A phenylalanine on a loop marks the binding site on this target, a bacterial glycosyl transferase family 1 domain-containing protein. All structures and binding effects described here were computed, not measured.

Target sequence: MKKPYFLYVGNAYPHKNLQRAAEAALAARQTLFIASSRNIFTERLEKMIRELRAQDYVKLLGFVPDDKLAALYRNAIAFVCPSTYEGFGLPGLEAMAAGTLVLASNIPVFKEIYQDHALYFNPYDFSAIAAAMKDALEMSPSTRTVHIKAAQKFVRRYSWSQMAKQTLKVYNEA

Starting minibinder, 77 residues: SNGKKYLPKDKAARMELLMLFFQSGMLKVALANKKLSGKKRKQAEKNLKKVKKLIEKFRKKHDLTPEQLYDIREFMV

Predicted starting complex, target first:
């Protein structure tokens, strides 16, 4: 049987707040996969995960190639976007397109871009992040499907009409 | 690595760039799927080429170097 997991995809810069996401995963006793290319920031994150005693829950996957990425998103319980500060949050849109719930920091840019298609949390409170993970895990299959389908329809607004339809169709066939 | 500095101030321009980067990323993932073949693959390749041309037009319109555009992309992620 596949274990349920939460997912982060992106770089590991400090403002991505992955320490608090790791604390939340530990507190919730939930697996968090972090797909991020190896560099000094992921090395620092790895040390921090050990210091938290969270290594049984938080796994660094390294680089995930494009041909595996859509399935990684789709099979996740939710994508976690825990940044304290962002430009736009492109990975959350990619998760919506893949048919994955999005848990996001309650920061202005995410509210503007994701609107009512993410479950929002206070990024400075790891217990709030853990609670959002629990809410996503406990969501009924029917409620989950409604949210996912609405978000997939919503992200079409960020593409040209014909290209968006063709792109989403092809992306989801991965 | 100062993508915020180079990002156009106009909200419509920022949204256009978001749309182009989103499309490009999705098409690259789709094309990485080895099971995608035939007409669907050819259309995705054509669409990616079109999106890349639109990104280049955006870069030139806003007087951005390729390095500055890369920094903007990193900021938007």
């Amino acid at each position: 049987m596949k274990k349920p997991y939460f997912l982060y995809v992106g770089n590991a810069y400090p403002h991505k707040n992955l320490q608090r996401a790791a604390e939340a995963a530990l507190a919730a006793r939930q697996t968090l996969f972090i797909a991020s290319s190896r560099n000094i920031f992921t090395e620092r994150l790895e040390k921090m995960i050990r210091e938290l005693r969270a290594q049984d829950y938080v796994k660094l996957l390294g680089f995930v190639p494009d041909d595996k990425l859509a399935a990684l998103y789709r099979n996740a319980i939710a994508f976690v976007c825990p940044s304290t500060y962002e430009g736009f949050g492109l990975p959350g849109l990619e998760a919506m397109a893949a048919g994955t719930l999005v848990l996001a920091s309650n920061i202005p840019v995410f509210k503007e871009i994701y609107q009512d298609h993410a479950l929002y949390f206070n990024p400075y409170d790891f217990s709030a992040i853990a609670a959002a993970m629990k809410d996503a895990l406990e969501m009924s299959p029917s409620t989950r499907t409604v949210h996912i389908k609405a978000a997939q329809k919503f992200v079409r607004r960020y593409s040209w009409s014909q290209m968006a339809k063709q792109t989403l169709k092809v992306y989801n066939e991965a | 690595s100062n993508g915020k500095k180079y990002l156009p101030k106009d909200k419509a321009a920022r949204m256009e760039l978001l749309m182009l980067f989103f499309q490009s990323g999705m098409l690259k993932v789709a094309l990485a799927n080895k099971k995608l073949s035939g007409k669907k693959r050819k259309q995705a390749e054509k669409n990616l080429k079109k999106v890349k041309k639109l990104i280049e037009k955006f870069r030139k319109k806003h007087d951005l170097t390729p390095e500055q555009l890369y920094d903007i992309r990193e900021f938007m992620v």

That phenylalanine is target F88. At the start, the binder's first helix lay across it and the neighboring target L93, I113 and Y158. Helix 2 touched target M163, and the end of helix 3 met the target loop from Y85 to G89. Below, residues belong to the binder unless labeled as the target's, and each mutant is compared with the reference, the best design up to that point.

## Mutant 1: L18F, K50E

With L18F and K50E installed, the binder was predicted to be far inferior. L18 had nestled among target F88, L90, L93, I113 and Y158, while K50 on helix 2 lay against target M163. The mutant could not be placed reliably. A phenyl ring may have overfilled the leucine's pocket, though the charge reversal could also have contributed.

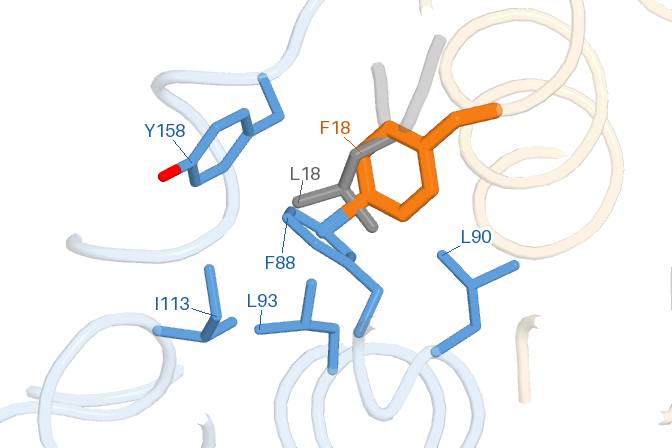
L18F among target F88, L90, L93, I113 and Y158, with the old side chain gray, the new one orange and target residues blue. Here and below, any dashes link polar atoms that lie close in one sampled model; some don't hold up in repeat predictions, and the text doesn't count them.

## Mutant 2: M19A, V29R, L54Q

Predicted binding improved after M19A, V29R and L54Q. On helix 1, V29 had touched target D66 and Y171; arginine lay along target D66 and L69 and formed a salt bridge to target E94. A19 kept methionine's contact with target Y158, and Q54 settled against target W160, which leucine had only grazed. A positive charge in an acidic patch is a plausible cause, although it was not isolated. All three swaps were carried forward.

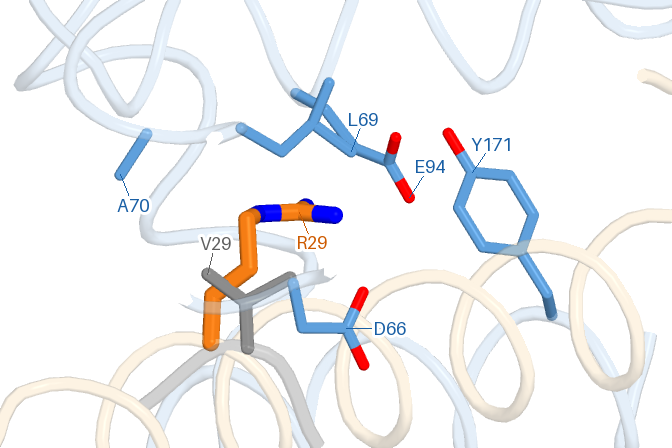
V29R with target D66, L69, E94 and Y171.

## Mutant 3: Q23F, K50M, V77S

For Q23F, K50M and V77S, the computed verdict was unfavorable. Q23 on helix 1 had hydrogen-bonded to the backbone of target Y158, which a phenylalanine side chain cannot do, and F23 merely rested on target S159. M50 made fuller contact with target W160, and S77 preserved the backbone bond to target K16. Losing the glutamine's bond seems the likeliest cost.

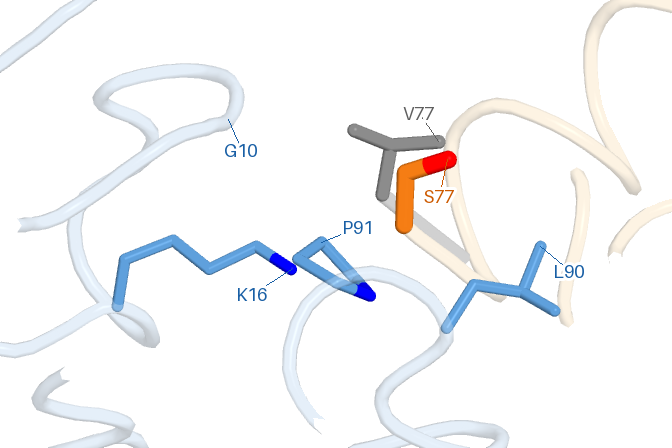
V77S near target G10, K16, L90 and P91.

## Mutant 4: K11N, M15E, E16I

The helix 1 swaps K11N, M15E and E16I gave a poorer predicted binder. N11 lost the salt bridge to target E112, and E15 gave up methionine's contacts with target I113 and Y158, a nonpolar surface ill suited to a carboxylate. I16 newly reached target V170, apparently too little to compensate.

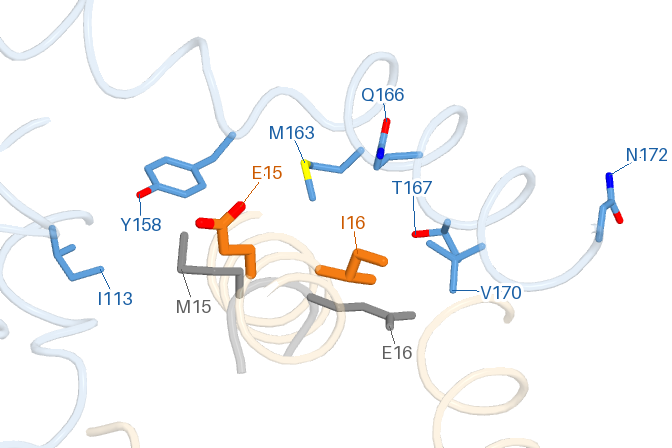
E16I and M15E with target I113, Y158, M163 and V170.

## Mutant 5: A32R, Q54V, V77W

Modelled binding deteriorated after A32R, Q54V and V77W. R32 gained a salt bridge to target D66 but lost alanine's contact with target D67, while V54 stayed on target W160. The terminal W77 traded a backbone hydrogen bond to target K16 for contacts with target L90, P91 and E94. E74 also lost its backbone bond to target N11, so accommodating the bulky indole may have disturbed the binder's tail.

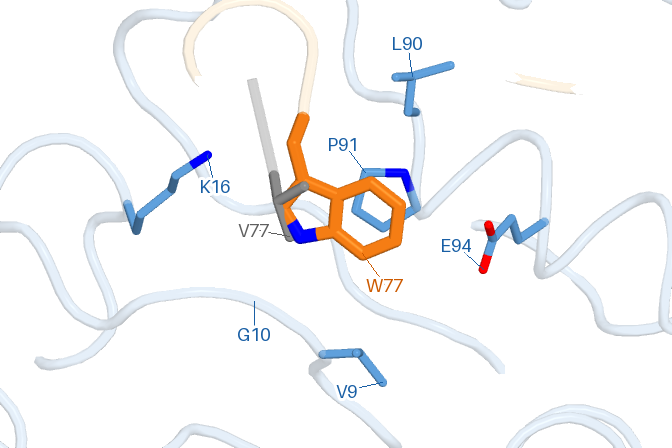
V77W beside target K16, L90, P91 and E94.

## Mutant 6: K11R, K28R

The prediction for K11R and K28R was favorable. R11 bridged to target E112 as lysine had, and position 28 still only brushed target D66. Elsewhere, F75 gained contact with target G87, while Q23 and Q54 left target W160. These contacts do not clearly explain the gain. Both swaps joined the reference.

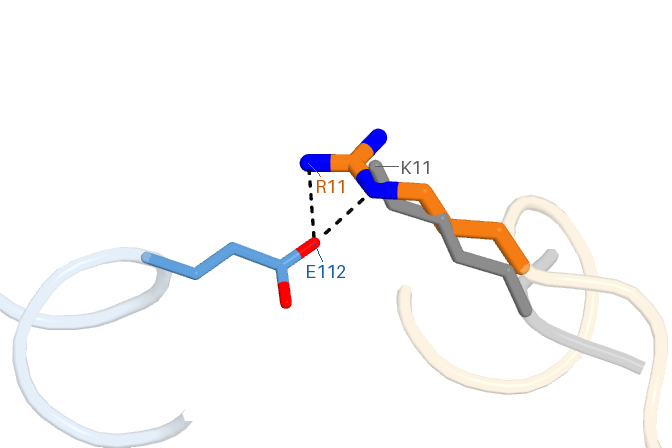
K11R next to target E112.

## Mutant 7: F21W

With F21W alone, the binder was predicted to be superior. F21 on helix 1 had scarcely reached target L90, whereas tryptophan lay against target F88 and L90, its larger ring probably covering more hydrophobic surface. The binder also shifted, bringing I72 onto target F88 and M76 onto target Y85, and giving F75 a backbone hydrogen bond to target H15. The swap was kept.

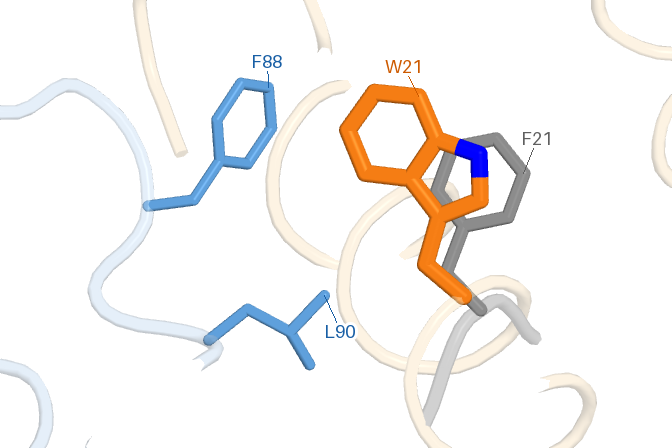
F21W with target F88 and L90.

## Mutant 8: R29I, E74M

Computed binding fell sharply after R29I and E74M. R29 had paired with target E94, and E74 on helix 3 had made a backbone hydrogen bond to target N11. No dependable bound arrangement emerged for the mutant. Isoleucine cannot replace a salt bridge, but either swap could have been responsible.

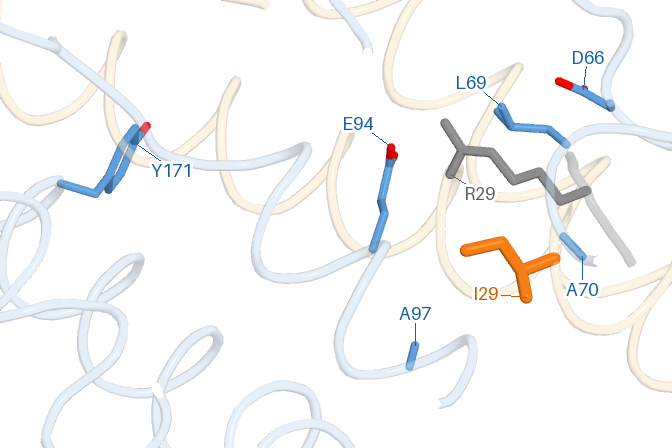
R29I near target D66, L69, E94 and Y171.

## Mutant 9: G25R

The modelled verdict on G25R was unfavorable. Glycine on helix 1 had hardly met target E94; arginine formed salt bridges with target D66 and E94 and touched target L90. However, L17 and W21 came off target F88, and F22 off target E94. The long side chain seems to have bought its charge pairs at the expense of more valuable packing.

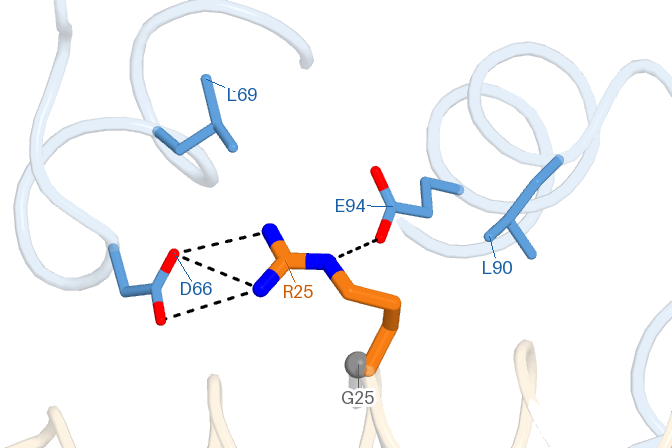
G25R among target D66, L69, L90 and E94.

## Mutant 10: K4L, E74P

Carrying K4L and E74P, the binder was expected to be much weaker. K4, in the N-terminal loop, had rested on target Y85, which leucine only skimmed. P74 kept the backbone bond to target N11 and touched target Y13. Nearby, I72 left target F88, and F75 exchanged its backbone bond to target H15 for one to target G87. Proline may have distorted the end of helix 3, though the contacts hardly explain so large a drop.

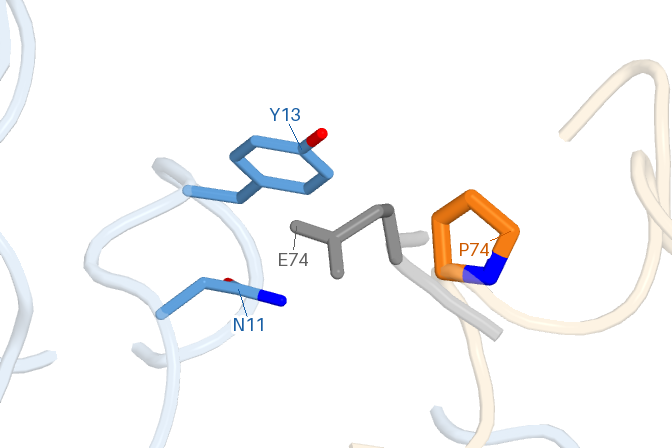
E74P beside target N11 and Y13.

## Mutant 11: E74D, M76Y

Predicted binding strengthened after E74D and M76Y. The shorter D74 retained the backbone bond to target N11 and added packing and a hydrogen bond with target Y13. Y76 covered target Y85, G87 and F88 as methionine had, and extended to target E86. Its backbone bond moved from target G87 to target K16, which V77 released. Either swap may have improved the fit to these loops, and both were carried forward.

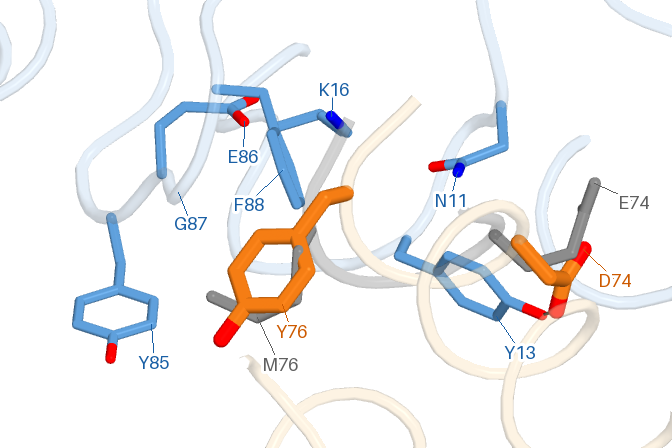
M76Y and E74D with target N11, Y13, K16 and Y85 through F88.

## Mutant 12: R11K

For the reversion R11K, the computed verdict was neutral. Lysine kept the salt bridge to target E112 and also lay against that residue, suggesting that either positive side chain served here. The reference retained R11.

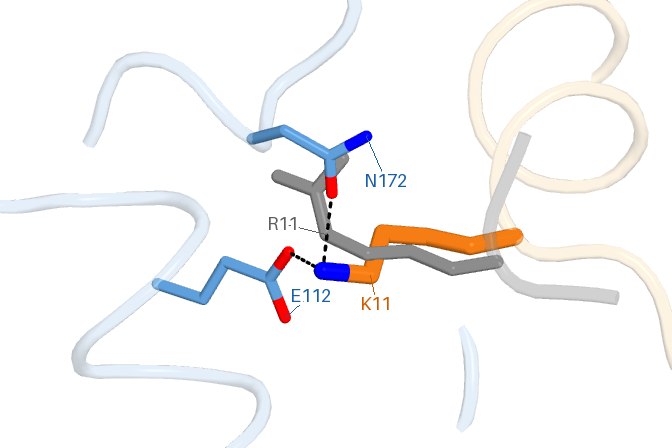
R11K with target E112 and N172.

## Mutant 13: R29K

With R29K installed, the binder was predicted to be about equivalent. Lysine lost the salt bridge to target D66, kept the one to target E94, and added contacts with target L69 and Y171. Pairing with target E94 may therefore be the more important role. R29 stayed.

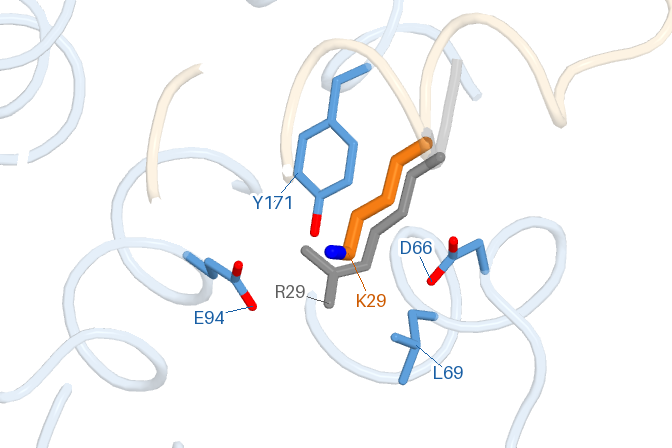
R29K among target D66, L69, E94 and Y171.

## Mutant 14: R11K, R28K, Y76F

Modelled binding remained comparable after R11K, R28K and Y76F. K11 still paired with target E112, while K28 lost the salt bridge that R28 had by then formed with target D66. F76 reproduced tyrosine's contacts, so both the hydroxyl and that bridge appeared dispensable. The reference was unchanged.

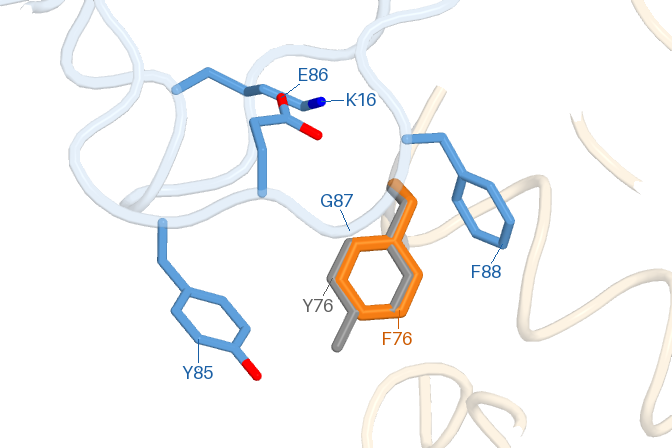
Y76F beside target K16 and Y85 through F88.

## Mutant 15: L18Y, A32K, K50R

The prediction for L18Y, A32K and K50R was strongly unfavorable. L18 had occupied its hydrophobic pocket, A32 had touched target D66 and D67, and K50 had lain on target W160. The mutant found no convincing position on the target. As in mutant 1, an aromatic ring at 18 may have been too bulky, but position 50 also changed both times.

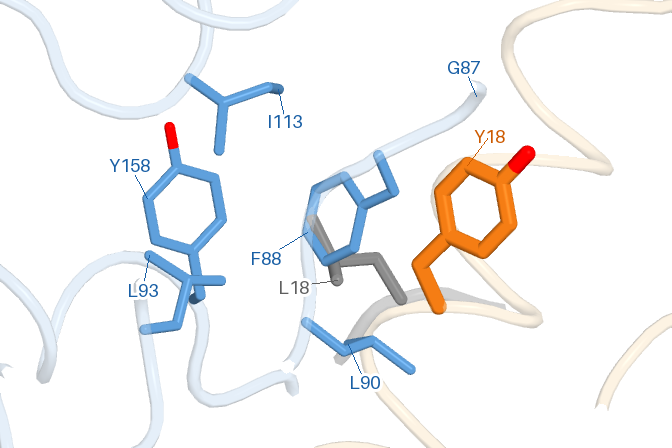
L18Y among target F88, L90, L93, I113 and Y158.

## Mutant 16: R73F, D74L, F75H

The helix 3 swaps R73F, D74L and F75H produced an inferior predicted binder. Position 73 stayed at the fringe of target L90, and H75 kept phenylalanine's contacts while adding a hydrogen bond to target Y85. L74 held the backbone bond to target N11 but lost aspartate's packing and hydrogen bond with target Y13, perhaps the main cost.

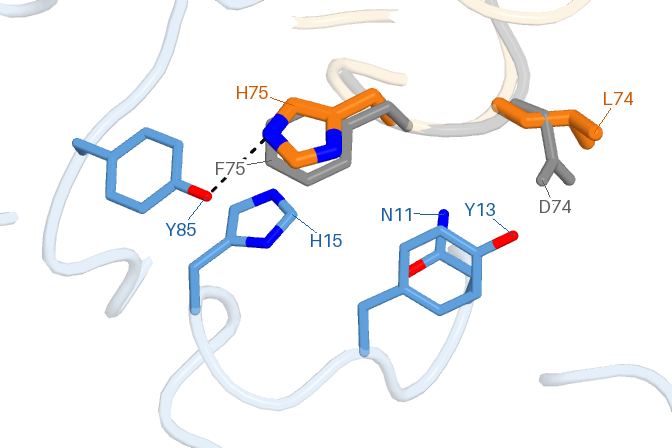
F75H and D74L with target N11, Y13, H15 and Y85.

## Mutant 17: L17Q

Computed binding deteriorated greatly after L17Q. Glutamine on helix 1 still touched target F88, as leucine had, but the binder shifted. Q23 lost its hydrogen bond to the backbone of target Y158, and Y76 its backbone bond to target K16. A polar amide probably seated poorly on the aromatic ring, with effects across the interface.

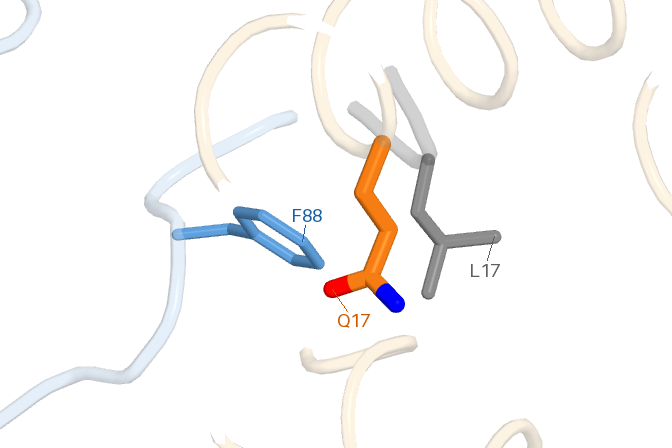
L17Q next to target F88.

## What the predictions favored

The best design was mutant 11, predicted to bind far better than the start. It carried K11R, M19A, F21W, K28R, V29R, L54Q, E74D and M76Y.

Final sequence: SNGKKYLPKDRAARMELLALWFQSGMLRRALANKKLSGKKRKQAEKNLKKVKKQIEKFRKKHDLTPEQLYDIRDFYV

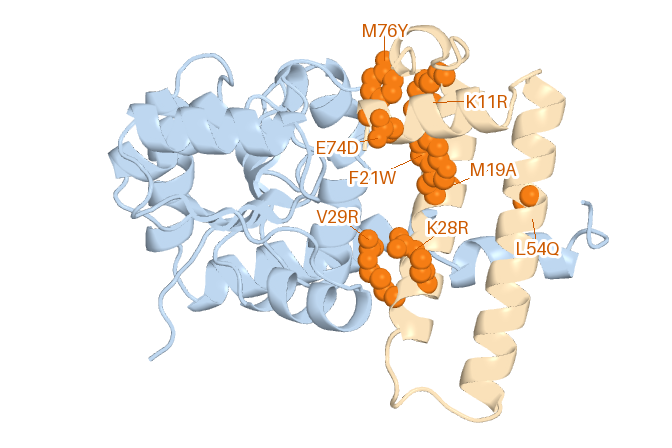
The whole final complex, with the target pale blue, the binder pale orange and side chains that differ from the start as orange spheres.

The predictions favored a hydrophobic face on helix 1 against target F88 and its neighbors. Single swaps supported leucine at 17 and tryptophan at 21, while the case for leucine at 18 rested on combined swaps. M15 and the untested F22 extended this face to target Y158.

Around that core, favored designs had lysine or arginine at 11 for target E112 and at 29 for target E94, plus glutamine at 23 for the backbone of target Y158. Helix 3 made backbone hydrogen bonds to target N11, H15 and K16, with aspartate at 74 meeting target Y13 and tyrosine or phenylalanine at 76 covering target Y85 through F88.

The predictions argued against polar glutamine at 17 and bulky arginine at 25. Less certainly, they disfavored aromatic rings at 18, an acid at 15, nonpolar replacements at 23, 29 and 74 (including proline at 74), and tryptophan at 77. Extra salt bridges were no predicted advantage when they came at the expense of packing on target F88.